# Shaping a nanobody against a bacterial hydrolase-like domain

The target was a bacterial protein containing a KANL3/Tex30 alpha/beta hydrolase-like domain, and the sequence used here may be just one domain of the full protein. The binding site lay toward its C-terminal end, on a stretch of beta strand and the helices and loops around it.

Target sequence: MDDVRYALDFLSHRYPGIPVILAGFSFGAYVGLRVGAVDGRVRALIGLGVPARSFNGDTLQGCTKPKLIIHGSRDEIAPYPLTARWFEQLPAPKTMIAVEGADHFFQGRLDEVQTIIASFVQTL

The binder was a nanobody of 124 residues, numbered sequentially along the chain rather than by an antibody scheme, as the target was too.

Starting nanobody: QVQLQESGGGLVQAGGSLRLSCTVSGRTSSSFTMGWFRQAAGKGREFVAAMVWGNNFTYHTDSVKGRFTISKDSAKNTMYLQMNSLKPEDTAVYYCAHFSASIISRNVDEVDNWGQGTQVTVSS

Folding the sequences together gives this model.
Amino acid sequence: MDDVRYALDFLSHRYPGIPVILAGFSFGAYVGLRVGAVDGRVRALIGLGVPARSFNGDTLQGCTKPKLIIHGSRDEIAPYPLTARWFEQLPAPKTMIAVEGADHFFQGRLDEVQTIIASFVQTL
Amino acid sequence: QVQLQESGGGLVQAGGSLRLSCTVSGRTSSSFTMGWFRQAAGKGREFVAAMVWGNNFTYHTDSVKGRFTISKDSAKNTMYLQMNSLKPEDTAVYYCAHFSASIISRNVDEVDNWGQGTQVTVSS
């Protein structure tokens, strides 16, 4: 988590006043979402292949930032049903996109992931 | 419990426009997703567009992006699909879909409730 905070410190000094969208993949989503949910420099959160088990019941309560979760329906490393259950407990605003047939790494589906992220950013 | 009533289908020339409506009634969850699917003759139902009701996030399939716009009127519990620049390949039965969660999925098995369908026919 300290590495994420150091990166936010660097960006805030180099680009003062510019809002940050924090995105993380897999374990990086676990770390990034927890730091970004409470850090005032972060405008919105994106989690890719989120390992719900790692959150150990932490549902980011109190977070009013827009949250986007992107997850493959065939993810065997971070099982989709567990992430969907965890997602349901998150505070609004929130959105989850199931990428049907995709694995943990979204192999062959990265164009679709990019399109989803672009659509989310446009709503900010 | 949830009931969906579609309207607005019809016959239109290529290049024309139609607006579909879907009124939602019955008990919904506090957080849900509404969407449009379509089924051309001899084909399966395919995803067109969806929105998360509470946060206005929208997502459109690539083939309709820029031409179709999903929207809502919360006071009327009504979702719309504005279809512009219609093409003959858009001819299909259009179905309103309800998901009991804030999850957007192209998987028809994830849909909790369907409307009756409304025919859109685009002549060349």

All structures and binding effects here are model predictions, and experiments might tell a different story.

In the starting complex, the nanobody's CDR3 loop ran alongside the target's strand, with Ser102 and Ile104 making backbone hydrogen bonds to target Met96 and Ala98. Binder Arg106 formed a salt bridge with target Glu112, while CDR2 covered target Thr95 and the adjoining helix. Each variant carried a single change and was compared with the template, meaning the best design up to that point.

## The nonpolar contacts and the CDR1 rim

Changing Ile103 to Phe in CDR3 made the nanobody less likely to bind, by the model. The isoleucine had rested against target Phe87 and Met96, a nonpolar patch between helix and strand. With phenylalanine, the complex could not be predicted with confidence. A rigid ring may have been too bulky for the space, though no reliable structure was available to check this.

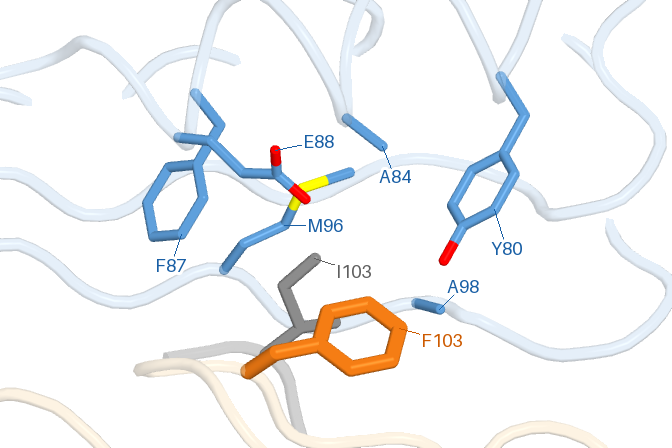
Ile103 to Phe near target Ala84, Phe87 and Met96, with the old side chain in gray, the new one in orange and target residues in blue. Dashes in these pictures mark polar contacts in a single prediction; some don't hold up in repeat predictions, and the text doesn't count them.

In CDR2, Tyr59 to Glu was expected to reduce affinity sharply. The tyrosine had lain against Ile116 on the target's helix, and the glutamate variant had no dependable placement. Glutamate offers little surface to a hydrocarbon side chain, and its charge may also have been unwelcome near target Glu112.

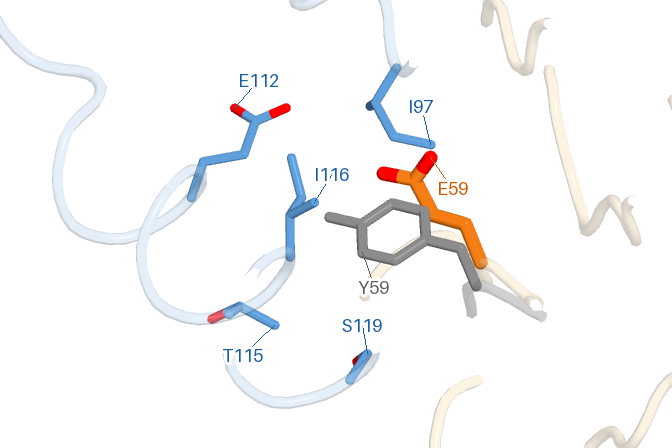
Tyr59 to Glu beside target Ile97, Glu112 and Ile116.

With Ser31 changed to Asp in CDR1, the modelled interaction got stronger, and this variant became the template. Both side chains only grazed target Lys94, so direct contacts did not account for the gain. Attraction between the new negative charge and the lysine was a plausible cause, since charges act on each other without touching.

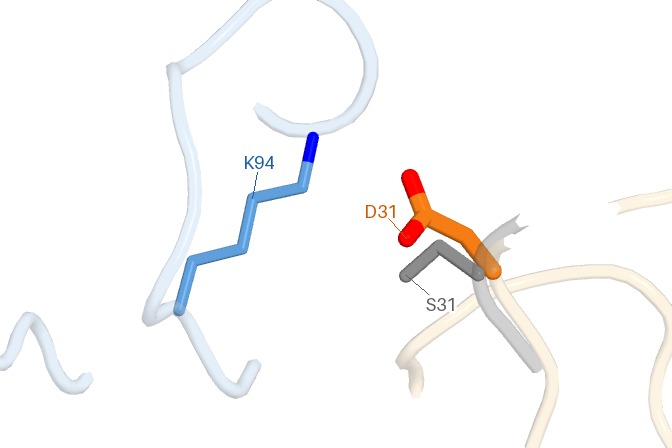
Ser31 to Asp, shown with target Lys94.

Back in CDR3, Ile103 to Thr weakened the modelled interaction. Threonine kept the contact with target Met96 but lost the one with Phe87. Binder Arg106 also moved away from the like charge of target Arg109, which evidently did not compensate. Since both a bulkier aromatic residue and a smaller polar one had fared worse, the patch seemed suited to a medium-sized aliphatic side chain.

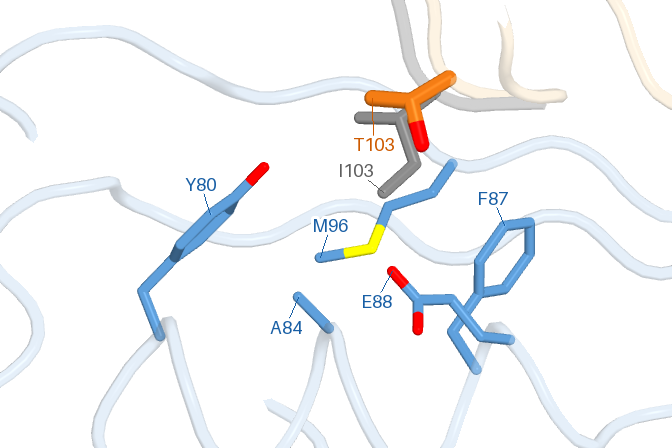
Ile103 to Thr among target Ala84, Phe87 and Met96.

## CDR2 beside the C-terminal helix

Phe57 to Val was expected to reduce affinity. The binder's phenylalanine had spanned target Thr95 and Ile97 on the strand and Ser119 and Phe120 on the helix, whereas valine reached only Thr95. Elsewhere, binder Thr58 gained a backbone hydrogen bond to Ser119, and binder Ser105 lost its hydrogen bond to target Glu100. Being hydrophobic was apparently not enough here without the reach of the ring.

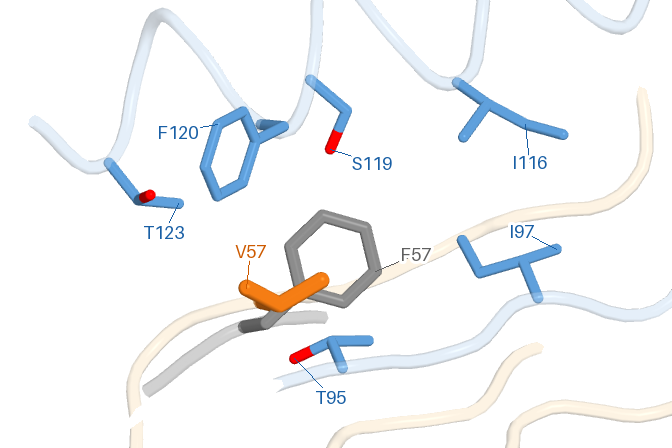
Phe57 to Val, with target Thr95, Ile97, Ser119 and Phe120.

Next door, Asn56 to Gly made binding more likely, by the model, and the glycine was carried forward. The asparagine had only brushed target Thr123, and glycine made no consistent contact at all. Farther away, binder Glu110 came to lie against target Tyr80 and hydrogen-bond to it, while the bond from binder Ser105 to target Glu100 disappeared. Glycine allows backbone angles that other residues find costly, so it may have eased the CDR2 turn, but the local contacts offered no explanation.

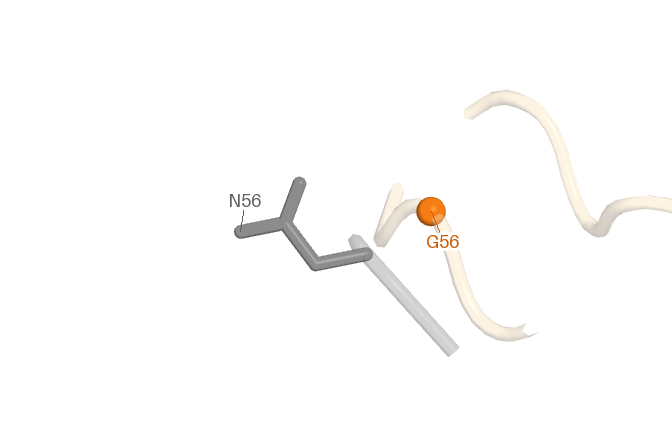
Asn56 to Gly, with no target residue near enough to be drawn.

## CDR3 along the target's strand

Ser102 to Met made the modelled interaction much weaker. The serine had touched target Phe87 while its backbone paired with Met96. Methionine preserved both contacts and added one with target Lys94, so nothing obviously missing explained the drop. The longer side chain may have crowded a tight spot, a reminder that added contact need not mean better fit.

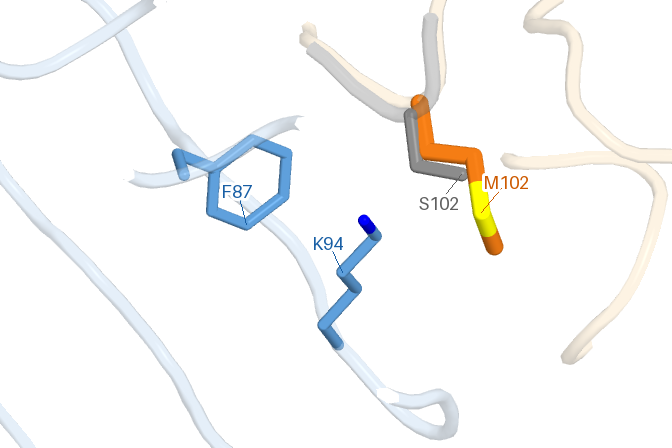
Ser102 to Met between target Phe87 and Lys94.

Further along the loop, Asn107 to Tyr left the nanobody far less likely to bind, by the model. In this template the asparagine made only glancing contact with target Glu100, yet the tyrosine variant gave no trustworthy complex. Losing so light a contact hardly explained that. The large ring may have been difficult to accommodate, or may have disturbed the shape of CDR3.

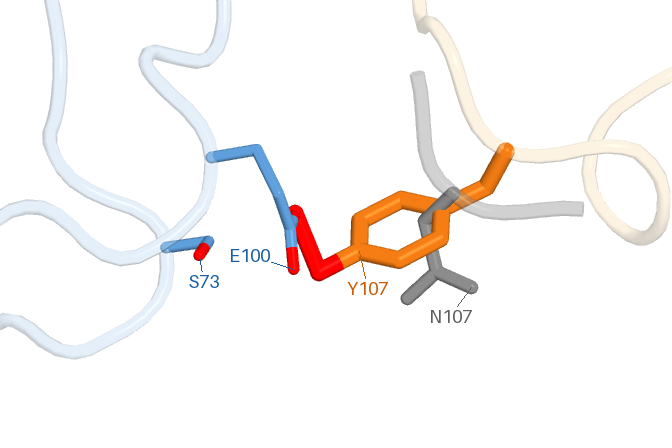
Asn107 to Tyr near target Ser73 and Glu100.

## From Thr95 out to the flanking helices

The modelled interaction got weaker when Val52 was changed to Ser in CDR2. Valine had sat against target Thr95, and serine replaced that packing with a hydrogen bond to the same residue. Binder Glu110 also lost its hold on target Tyr80. A new hydrogen bond must pay for the water it displaces, and this one was probably worth less than the nonpolar contact it replaced.

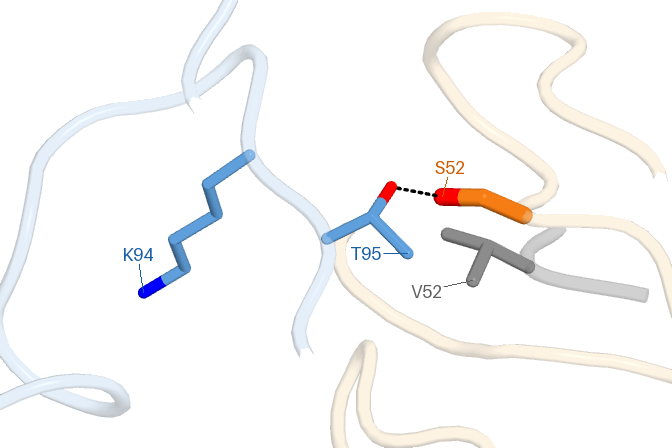
Val52 to Ser beside target Lys94 and Thr95.

Returning Asp31 to Ser was expected to reduce affinity greatly. In the current template, the aspartate formed a salt bridge with target Lys94, whereas serine made no lasting contact. Binder Asn55 also lost its hydrogen bond to the Lys94 backbone, and binder Ala101 came away from target Glu88. The charge pair therefore seemed to help hold neighbouring parts of the interface in place.

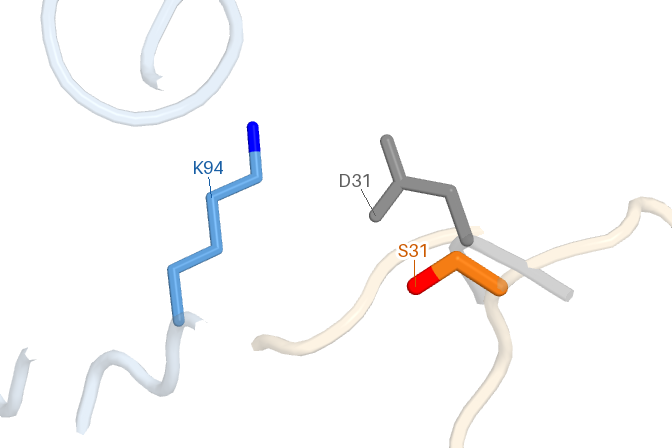
Asp31 to Ser, shown with target Lys94.

Glu110 to Tyr, late in CDR3, made the nanobody less likely to bind, by the model. Tyrosine still lay against target Tyr80 but lacked the hydrogen bond that glutamate had made to it. Binder Asn107 picked up a hydrogen bond to target Glu100, without rescuing the variant. In this template, a polar partner appeared to suit Tyr80 better than a second ring did.

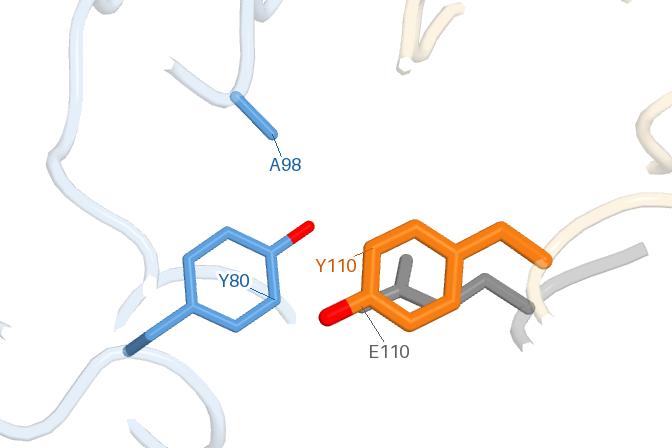
Glu110 to Tyr near target Tyr80 and Ala98.

Changing Phe57 to Gly weakened the modelled interaction severely. It removed the whole side chain that had covered target Thr95, Ile97, Ser119 and Phe120, and no binding arrangement was confidently predicted. Phenylalanine, valine and glycine thus formed a series in which less side chain meant a greater predicted loss, suggesting that the space between strand and helix needed filling.

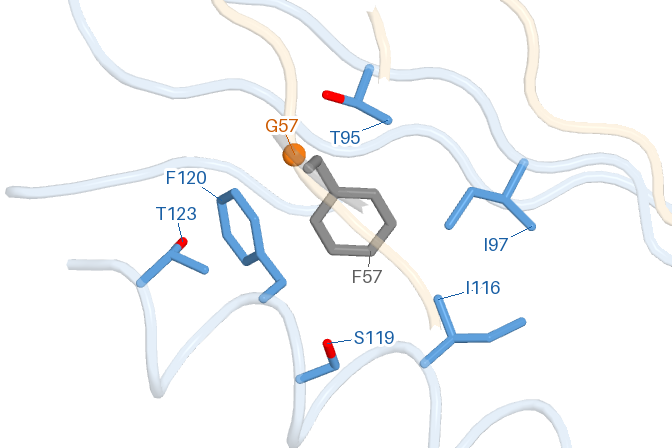
Phe57 to Gly, with target Thr95, Ile97, Ser119 and Phe120.

## Around target Lys94

Asp31 to Leu made binding far less likely, by the model. The CDR1 salt bridge to target Lys94 was no longer possible, and the position of the nanobody became uncertain. Leucine is close to aspartate in size and branching, so the loss pointed to chemistry: a hydrocarbon has nothing to offer the lysine's charged tip.

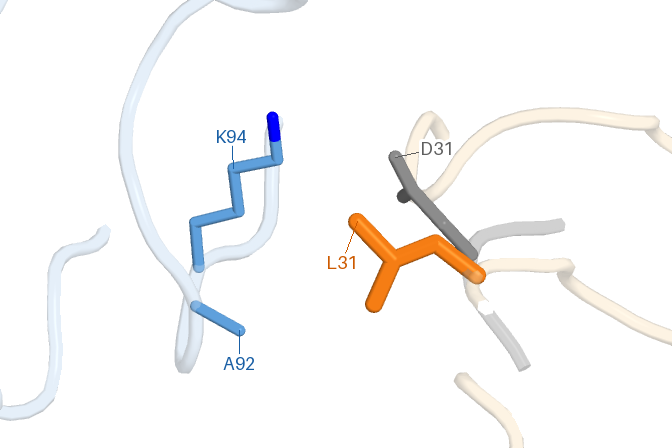
Asp31 to Leu near target Ala92 and Lys94.

In CDR2, Asn55 to Thr was expected to enhance affinity greatly, and the variant became the new template. Asparagine had hydrogen-bonded to target Thr95 and to the backbone of Lys94. Threonine kept a bond to Thr95 and exchanged the other for packing against Pro93 and Lys94. Its combination of a hydroxyl and a methyl group probably suited this partly polar, partly nonpolar surface.

The rest of the interface shifted too. Binder Tyr59 gained contact with target Ile97 as Phe57 lost it, binder Arg106 gained a hydrogen bond to the backbone of target Ala98, and binder Glu110 left target Tyr80. Some of the benefit may have come from this resettling.

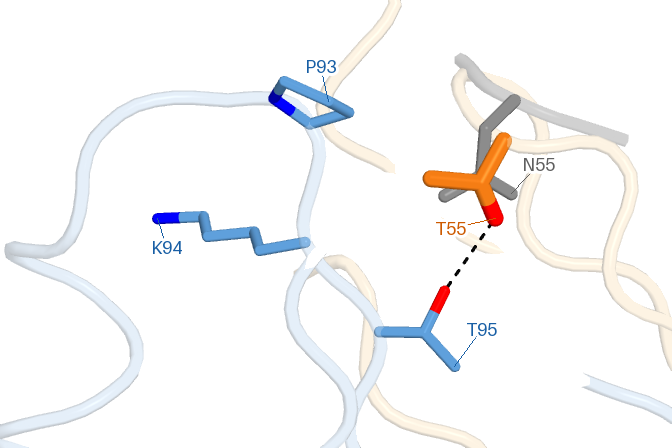
Asn55 to Thr against target Pro93, Lys94 and Thr95.

In CDR3, the modelled interaction got much weaker with Ser102 changed to Asp. Like methionine before it, aspartate retained the contact with target Phe87 and the backbone bond with Met96, and also touched Lys94. It formed no salt bridge with the lysine, however. Two chemically different replacements, both larger than serine, had now fared poorly, hinting at a size limit that the contacts alone did not reveal.

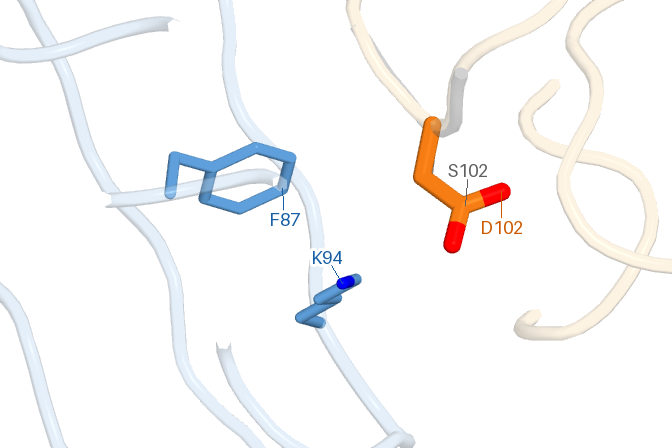
Ser102 to Asp between target Phe87 and Lys94.

Asp31 to Asn was expected to reduce affinity. The CDR1 side chain kept nearly the same shape but lost its charge, and the salt bridge to target Lys94 dwindled to a faint contact. Together with the serine and leucine variants, this suggested that the negative charge itself mattered.

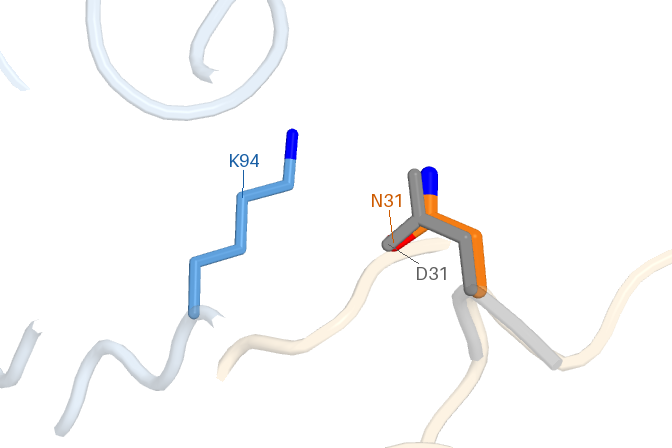
Asp31 to Asn, shown with target Lys94.

## What the target wants from a binder

The best design carried three changes: Ser31 to Asp, Asn55 to Thr and Asn56 to Gly. Its interface was confidently modelled, and it was predicted to be far more likely to bind than the starting nanobody.

Final nanobody: QVQLQESGGGLVQAGGSLRLSCTVSGRTSSDFTMGWFRQAAGKGREFVAAMVWGTGFTYHTDSVKGRFTISKDSAKNTMYLQMNSLKPEDTAVYYCAHFSASIISRNVDEVDNWGQGTQVTVSS

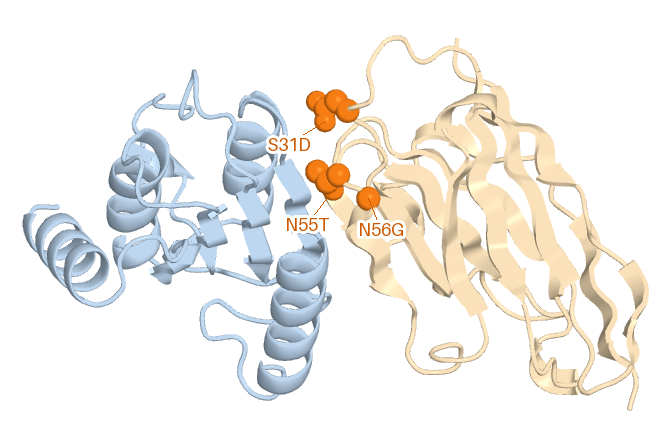
The whole final complex, with the target in pale blue, the binder in pale orange and the side chains that differ from the start as orange spheres.

The predictions favored a CDR3 paired backbone to backbone with target Met96 and Ala98, with a small serine at binder position 102 and an isoleucine at 103 against target Ala84, Phe87 and Met96. Binder Ile104 on target Ile97 and the salt bridge from binder Arg106 to target Glu112 were also part of the final interface, though neither residue was varied.

In CDR2, they favored aromatic residues across the strand and helix: Phe57 on target Thr95, Ser119 and Phe120, and Tyr59 on target Ile97 and Ile116, with a hydrogen bond to Glu112. Around target Pro93, Lys94 and Thr95, they preferred a nonpolar valine at binder position 52, a threonine that could both pack and hydrogen-bond at 55, and a negative charge at 31 in CDR1. Glycine was favored at 56, perhaps for the sake of the loop.

The predictions argued against shrinking Phe57, putting an acid at 59, neutralizing Asp31, enlarging Ser102, or making positions 52 and 103 smaller and polar. New aromatic rings at 103, 107 and 110 were also disfavored. On this target, the model preferred side chains matched in size and charge to their surroundings over those that simply added bulk.